Interviewer: The target is aspartate 1-decarboxylase, with this sequence: MLMNMLRSLLKSKIHRATVTGGDVNYIGSITIDKKLMDLVDLWSGEEVLVVDNTNGERLVTYAIEGEENSGVIFMNGAAAHKIKKGDSITIIAFAQSETRIKSKVILVGKDNKFVNFLGE

The starting binder is a nanobody, numbered sequentially along its chain: EVQLVESGGGLVQAGGSLRLSCVASGITIENNLLAWYRQPPGNERDWVATINNRVTLEADSVKGRFTVSRDNAKNTLYLQMNSLEPEDTATYYCWDHLYDIWGQGTLVTVSS

The predicted pose of the binder on its target:
């Protein structure tokens, strides 16, 4: 295989999650229910783009694990200034790859429970 | 060619059990994200259960009654269905996320 171009490709997406809280006084990150992270192959410490569907803000931070099956989506630190409890957000992670990858994309519903996989 | 073939469906009385199998050919399913869906008569196809390397997850309507598992040596996905109810009547399909392929389905009918 010839080394070609290393591309930043969609790897993980959690679509239309509801923010459950935030605290500007914590070190910057986003806390995400571990079950959801496992479904989309998202690791603690991994860089994420967070897009706020409610207000149009977007920011980059990193994920940390929240309690499994809790539905938690919590904005820590400066992100809590822009993204508020009750907002609808999309959480996106990318991977660097020389070849195409198959992204894992999920839709969540009430209480951030898994609903279904989406095509991407 | 890649194929998924479901089996194990049939007629069963309420309270009974069935084990569905989904045998993959043309690929190895080890480490793949796999799921079971079902389509009740006259309704949309609904998600039932999912398995990958880290987790299993079952829909609330079947949690505690259905268990998804796989046997990598047999290249087979399973759905163990216990305490079956008439509302579980549906055609059950397996799905492989990586290849975005579906099986032909196996019919489960649960009588009162």
């Amino acid at each position: 295989m010839l080394m070609n171009m290393l591309r930043s490709l969609l790897k993980s997406k959690i679509h239309r999650a509801t923010v459950t809280g935030g605290d500007v006084n914590y070190i910057g990150s986003i806390t995400i229910d571990k079950k959801l992270m496992d479904l989309v192959d998202l690791w603690s410490g991994e860089e994420v783009l967070v897009v706020d569907n409610t207000n149009g803000e977007r920011l980059v931070t990193y994920a940390i694990e929240g309690e499994e099956n809790s539905g938690v989506i919590f904005m820590n630190g400066a992100a809590a200034h822009k993204i508020k409890k009750g907002d609808s957000i999309t959480i996106i992670a990318f991977a660097q790859s020389e070849t195409r990858i198959k992204s894992k994309v999920i839709l969540v519903g009430k209480d951030n429970k898994f609903v279904n996989f989406l095509g991407e | 060619e890649v194929q998924l073939v479901e089996s194990g469906g049939g007629l069963v009385q309420a309270g009974g059990s069935l084990r569905l199998s989904c045998v993959a050919s043309g690929i190895t399913i080890e480490n793949n994200l796999l799921a079971w869906y079902r389509q009740p008569p006259g309704n949309e196809r609904d998600w039932v259960a999912t398995i990958n390397n880290r987790v299993t997850l079952e829909a609330d309507s079947v949690k505690g009654r259905f268990t998804v598992s796989r046997d990598n040596a047999k290249n087979t996905l399973y759905l163990q269905m216990n305490s079956l109810e008439p509302e579980d009547t549906a055609t059950y399909y397996c799905w492989d996320h990586l290849y975005d392929i579906w099986g032909q389905g196996t019919l489960v009918t649960v009588s009162s």

Where do they meet?

Designer: The target offers a helical stretch with Lys35, Asp38 and Leu39, strand residues Lys104 and Lys113 through Phe117, and loop residues including Asp41 and Lys102. The nanobody reaches these with its three CDR loops and its framework. All structures and changes in binding here are computer predictions, with no laboratory measurement behind them. Every mutation is in the binder, and each variant is compared with the baseline, the best design so far.

Interviewer: Take L33A. In CDR1, Leu33 rests against the target's Lys104 and Phe117.

Designer: Computed binding goes down sharply, and no reliable pose remains. Alanine is probably too short to cover the phenylalanine ring and the lysine's hydrocarbon stem.

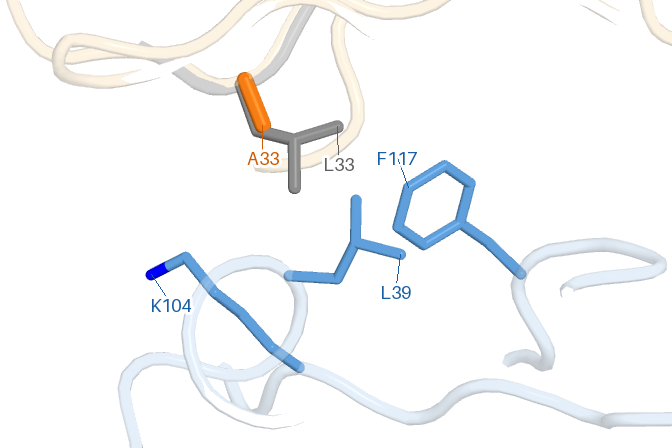
L33A laid onto the baseline pose near target Leu39, Lys104 and Phe117, with the old side chain gray, the new one orange and target residues blue. Here and below, any dashes link polar atoms that lie close in one sampled model; the text counts only contacts that most of the models share.

Interviewer: What about T50V in CDR2, where Thr50 touches the target's Phe117?

Designer: That is predicted to stabilize the complex, so it becomes the baseline. Val50 keeps that contact and adds target Leu39, while framework Trp47 gains a hydrogen bond to the backbone of target Val115. Swapping a hydroxyl for a methyl preserves the shape and likely suits these greasy neighbors better.

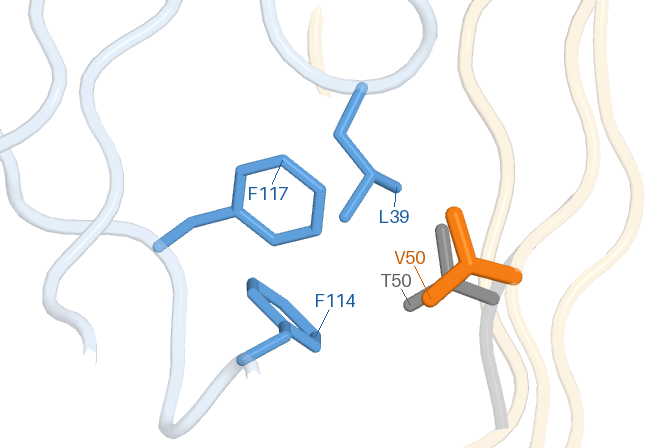
T50V with target Leu39, Phe114 and Phe117.

Interviewer: Now N52T, L57A and L98E together. In CDR2, Asn52 hydrogen-bonds to the backbone of target Asp38, and Leu57 lies against target Lys35, Leu39 and Phe114. In CDR3, Leu98 touches target Lys102.

Designer: The predicted effect is negative. Glu98 forms a salt bridge with target Lys104, but Thr52 has no stable partner, Ala57 only grazes target Lys35, and several neighboring contacts go. Lost hydrophobic cover at 57 is a plausible cause, though these mutations can't be separated.

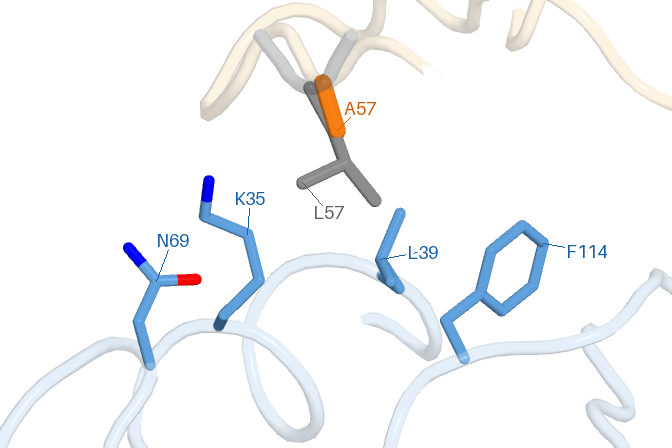
L57A with target Lys35, Leu39, Asn69 and Phe114.

Interviewer: How does L33T with R54S and L57S fare? Both leucines make the nonpolar contacts we've described. Arg54, in CDR2, forms salt bridges with target Asp38 and Asp41 and hydrogen-bonds to the backbone of target Leu42.

Designer: It is expected to hurt badly, and the binder has no dependable placement. Small polar side chains probably give up both hydrophobic packing and charge pairing.

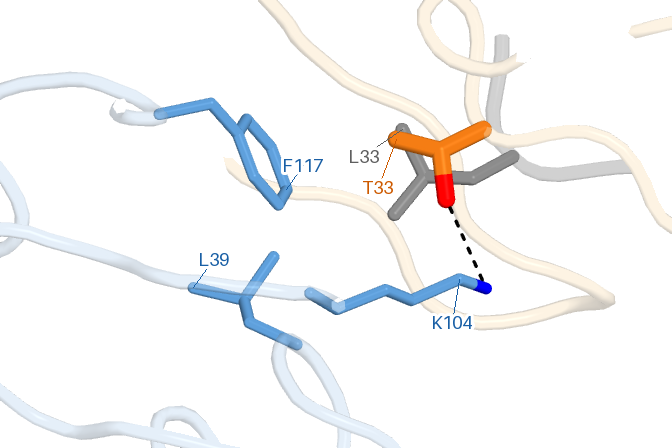
L33T with target Leu39, Lys104 and Phe117.

Interviewer: Consider V55N, H97Q and L98D. Val55 in CDR2 touches target Lys35 and Asp38. His97 in CDR3 lies against target Lys102 and Lys104, with hydrogen bonds involving the backbone at target Lys102 and Ser103. Leu98 is beside that same Lys102.

Designer: Computed binding stays about level, so the baseline stands. Asn55 hydrogen-bonds to target Asp38 and Gln97 to target Lys104, while binder Asp98 and Asp100 pair with target Lys104 and Lys102. Losses may offset this: Leu33 leaves target Lys104, and Arg54 releases target Asp41 and Leu42.

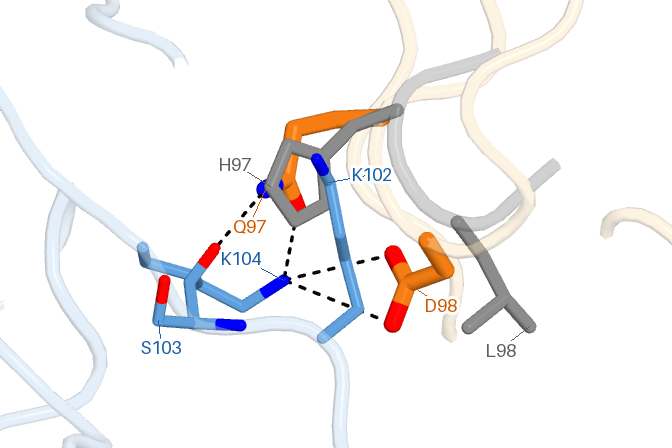
H97Q and L98D with target Lys102, Ser103 and Lys104.

Interviewer: And V50Y, N52S and R54Q? Val50 sits against target Leu39 and Phe117, while Asn52 and Arg54 both engage target Asp38.

Designer: These are predicted to weaken binding greatly, leaving no trustworthy pose. Tyrosine may crowd the space valine fills, and glutamine lacks arginine's charge. Either could be responsible, as could the serine.

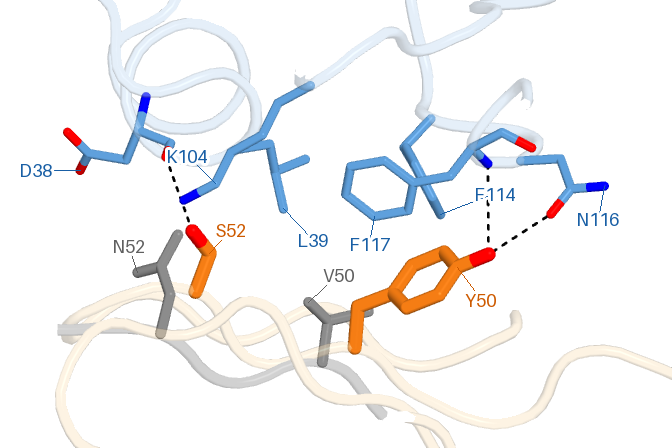
V50Y and N52S with target Asp38, Leu39, Lys104, Phe114, Asn116 and Phe117.

Interviewer: What does L98S do alone, given Leu98's contact with target Lys102?

Designer: It makes little predicted difference and isn't kept. Ser98 just brushes that lysine, and Val50 loses touch with target Leu39. The leucine's contact seems to contribute little.

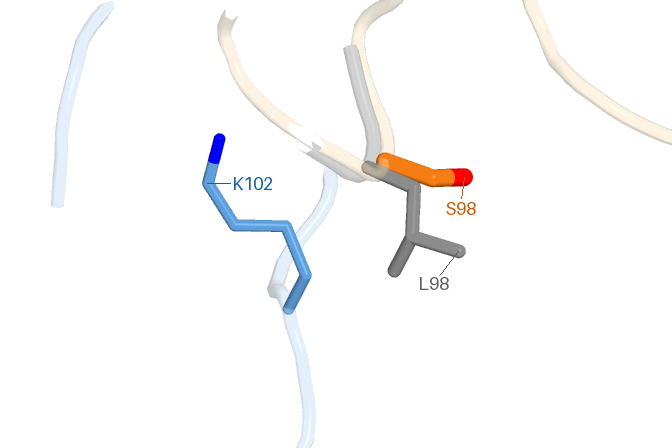
L98S with target Lys102.

Interviewer: Next come V50F, R54T and D100L. They replace the valine by target Leu39 and Phe117, the arginine by the target's aspartates, and a CDR3 aspartate that hardly reaches target Lys102.

Designer: The complex is predicted to be strongly destabilized, with no credible pose. Again a ring at 50 arrives together with a lost charge at 54, so crowding and missing salt bridges are both candidates.

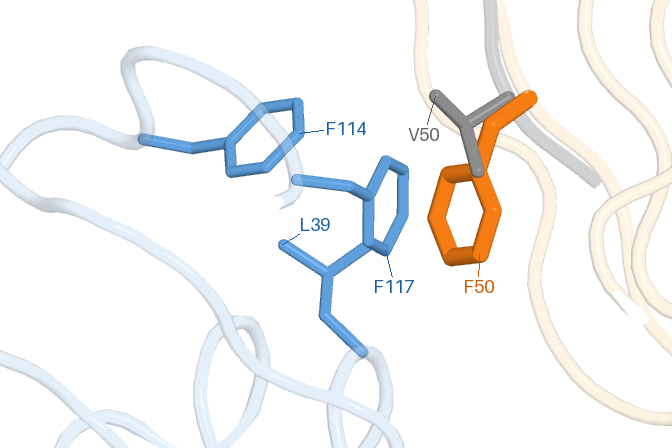
V50F laid onto the baseline pose near target Leu39, Phe114 and Phe117.

Interviewer: How about T28I, N52T and V55A? Thr28 in CDR1 has no lasting target contact, Asn52 bonds to the backbone of target Asp38, and Val55 touches target Lys35 and Asp38.

Designer: Computed binding goes up, and all three enter the baseline. Thr52 now rests on target Leu39, Ala55 stays against target Asp38, and Ile28 remains off the interface. CDR2 may fit the helix more snugly, but no single mutation can take credit. N52T also appeared in a variant that fared worse, so its company may matter.

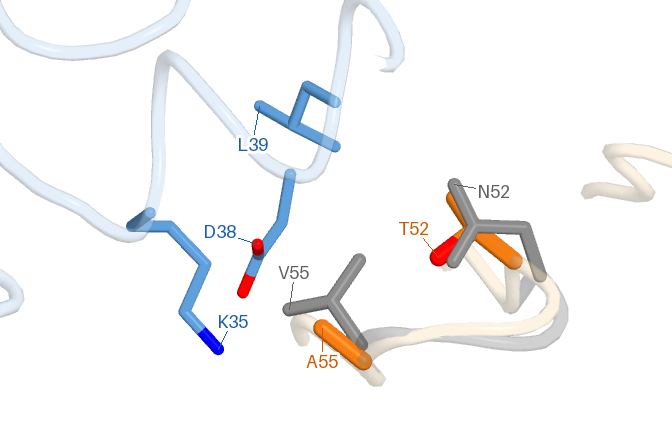
V55A and N52T with target Lys35, Asp38 and Leu39.

Interviewer: Suppose V50H comes alone, replacing the valine against target Leu39 and Phe117.

Designer: The predicted effect is strongly negative, and the pose becomes uncertain. Histidine is bulkier and more polar. Together with the tyrosine and phenylalanine variants, this suggests a tight spot that prefers a compact, nonpolar side chain.

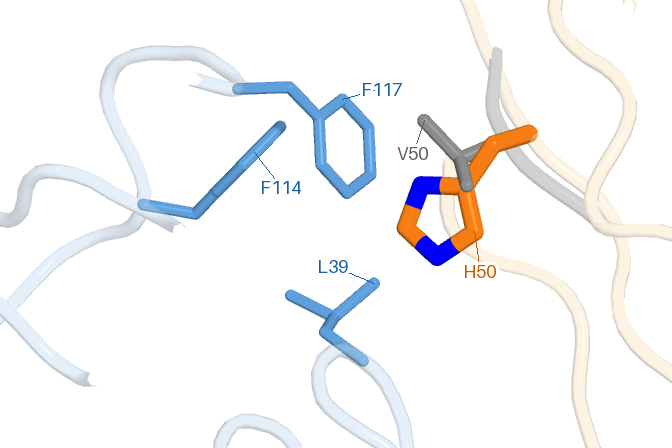
V50H laid onto the baseline pose near target Leu39, Phe114 and Phe117.

Interviewer: What of L33N, at the leucine touching target Lys104 and Phe117?

Designer: Computed binding falls a long way, with no convincing arrangement of the chains. Asparagine is close to leucine in size, so this position probably needs hydrophobic character as well as volume.

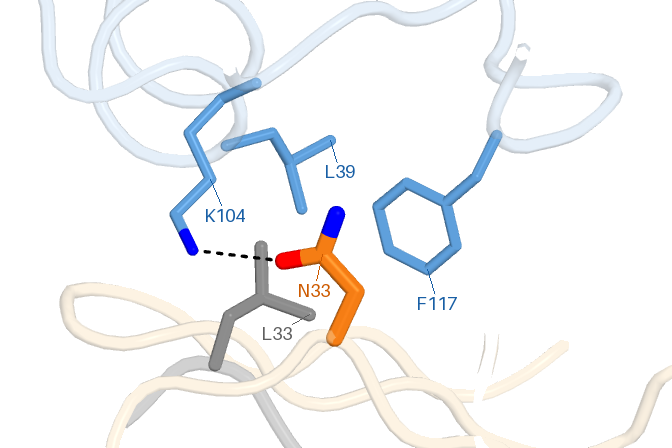
L33N with target Leu39, Lys104 and Phe117.

Interviewer: And A55P, where the alanine lies against target Asp38?

Designer: It is predicted to destabilize the complex severely, and no pose is well supported. Proline restricts the backbone and removes its amide hydrogen, which may distort CDR2 beside the arginine at 54.

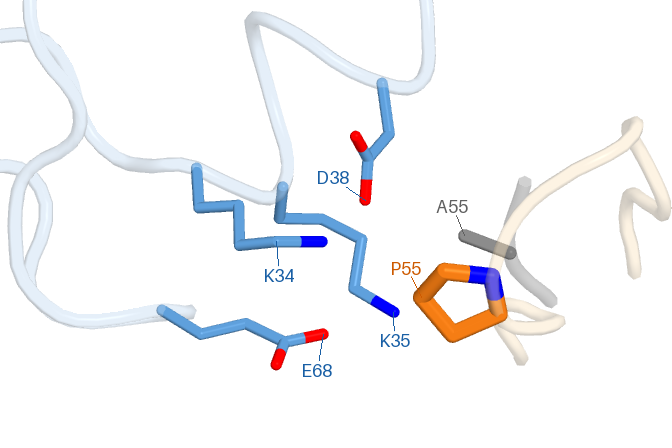
A55P laid onto the baseline pose near target Lys34, Lys35, Asp38 and Glu68.

Interviewer: What happens with L33W, again at the leucine by target Lys104 and Phe117?

Designer: This is predicted to strengthen binding, and it joins the baseline. Trp33 keeps both contacts, reaches target Leu39 and Asp41, and hydrogen-bonds to the backbone of that Leu39. Val50 also picks up target Phe114. The indole likely provides the broad nonpolar face that alanine, threonine and asparagine lack, plus a usefully placed NH.

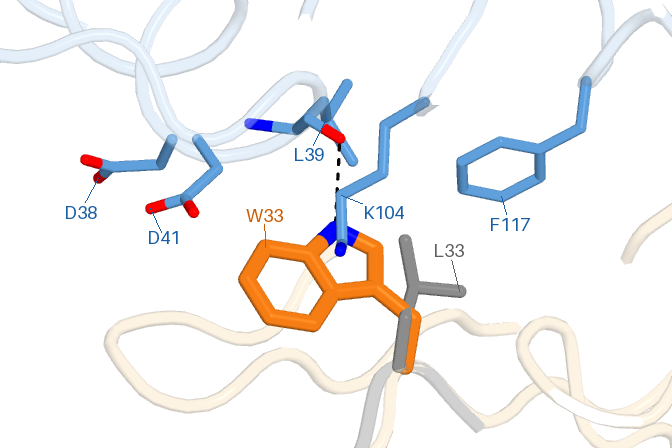
L33W with target Asp38, Leu39, Asp41, Lys104 and Phe117.

Interviewer: Take L98D by itself. Leu98 is touching target Lys102.

Designer: The predicted effect is essentially neutral, so Leu98 stays. Asp98 makes a salt bridge with target Lys104, while His97 gains target Phe117 but loses its backbone hydrogen bond to target Lys102. An exposed ion pair competes with water, which may explain why it adds so little.

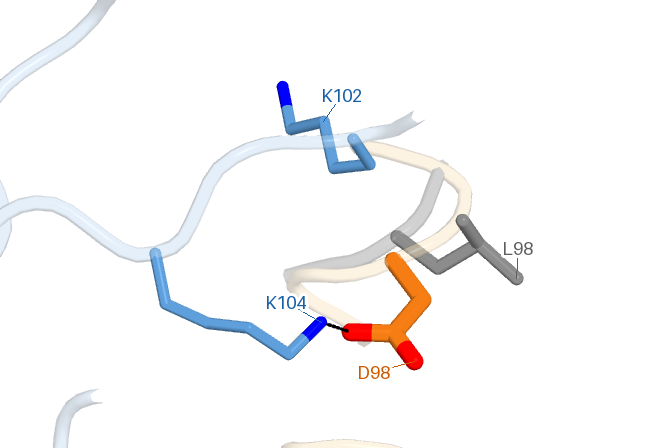
L98D with target Lys102 and Lys104.

Interviewer: Now L57G, L98Q and D100E. Leu57 covers target Lys35, Leu39 and Phe114, while Leu98 touches target Lys102 and Asp100 skims it.

Designer: Expect this to hurt greatly, as the prediction can't settle on a pose. Position 98 has tolerated other polar residues, so I suspect glycine, which removes the side chain and loosens the backbone at 57. It isn't tested alone, however.

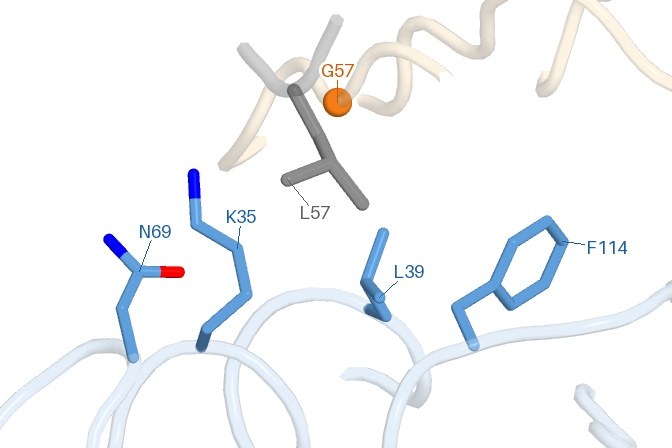
L57G with target Lys35, Leu39, Asn69 and Phe114.

Interviewer: What about D100S, given Asp100's faint contact with target Lys102?

Designer: Computed binding hardly moves, and the baseline is unchanged. Ser100 hydrogen-bonds to that lysine, and Leu98 trades its packing there for a backbone hydrogen bond. This edge seems to accept different arrangements equally well.

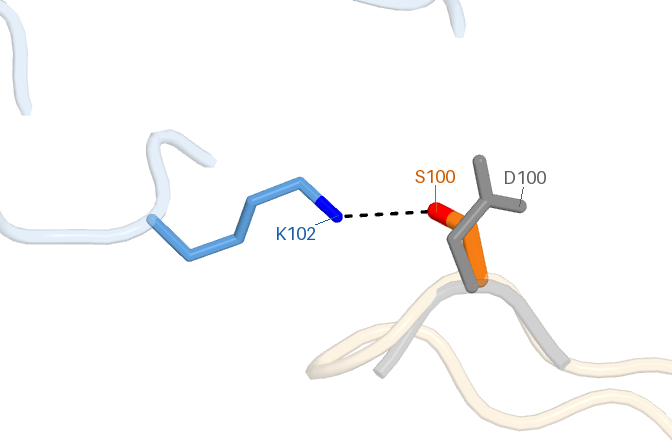
D100S with target Lys102.

Interviewer: Consider A55N, T56E and L57V, all in CDR2. Ala55 touches target Asp38, Thr56 makes a backbone hydrogen bond to target Lys35, and Leu57 spans target Lys35, Leu39 and Phe114.

Designer: They are predicted to weaken binding substantially. Asn55 hydrogen-bonds to target Asp38 and Glu68, but Glu56 holds no steady contact and Val57 no longer reaches target Phe114. Asparagine at 55 was tolerated in an earlier combination, which points tentatively to the losses at 56 and 57.

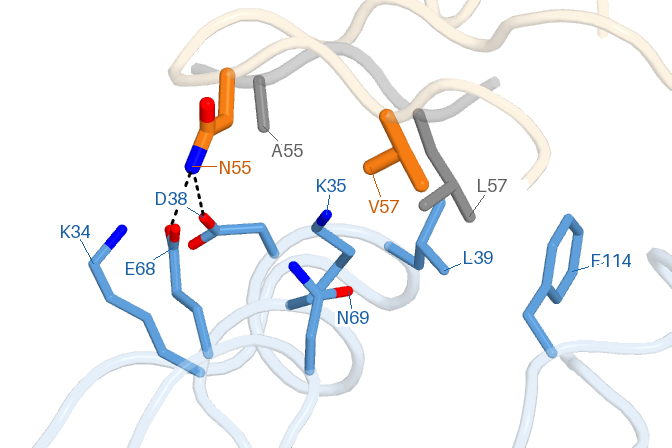
L57V and A55N with target Lys34, Lys35, Asp38, Leu39, Glu68, Asn69 and Phe114.

Interviewer: And A55G, T56D and L98F? The old residues meet target Asp38, Lys35 and Lys102, respectively.

Designer: Computed binding drops steeply. Asp56 and Phe98 preserve their predecessors' contacts, but Gly55 loses the target. Thr52 leaves target Leu39, and His97 loses its backbone hydrogen bond to target Lys102. A floppier CDR2, or a new acid near the target's Asp38, could contribute, though the contacts don't single out a cause.

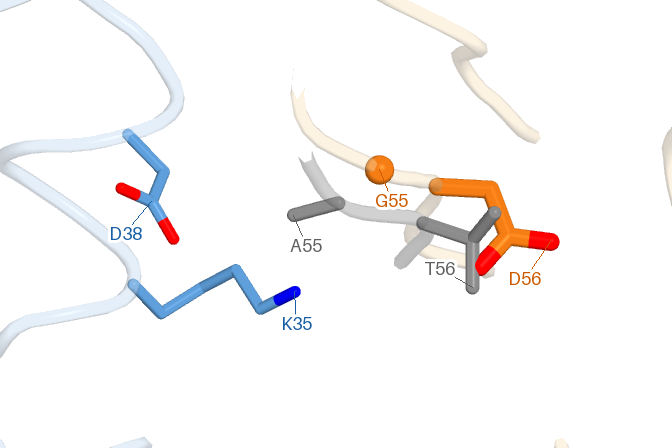
T56D and A55G with target Lys35 and Asp38.

Interviewer: Which design comes out best overall?

Designer: The one carrying T28I, L33W, T50V, N52T and V55A. It has a confidently modelled interface and is predicted to bind far better than the start. Its sequence is: EVQLVESGGGLVQAGGSLRLSCVASGIIIENNWLAWYRQPPGNERDWVAVITNRATLEADSVKGRFTVSRDNAKNTLYLQMNSLEPEDTATYYCWDHLYDIWGQGTLVTVSS

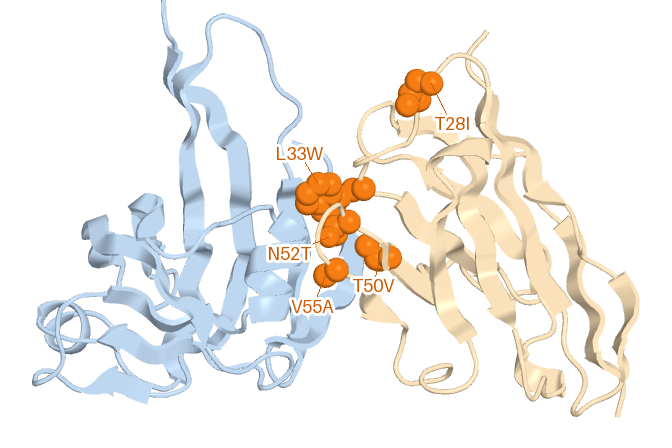
The whole final complex, with the target pale blue, the binder pale orange and side chains that differ from the start as orange spheres.

Interviewer: So what does this target want from a binder?

Designer: The predictions favor hydrophobic cover over the target's Leu39, Phe114 and Phe117, sized to each position. That means large tryptophan at binder position 33, compact valine at 50 and probably leucine at 57, since every variant shortening it fares worse, though always with other mutations. Thr52 and Ala55 suit the helix as part of a combination.

The favored design also keeps Arg54 against target Asp38, Thr56's backbone bond to target Lys35, and His97 along target Lys102 through Lys104. Binder Tyr37, Trp47, Asp60 and Trp95 meet the target's strand from Lys113 to Phe117, but their importance is untested.

The predictions argue against small or polar residues at 33, rings at 50 and proline at 55. Less certainly, they disfavor removing the charge at 54, glycine at 55 or 57, and acids at 56. Positions 98 and 100 look tolerant, but new salt bridges or hydrogen bonds from there to the target's lysines bring no clear predicted gain.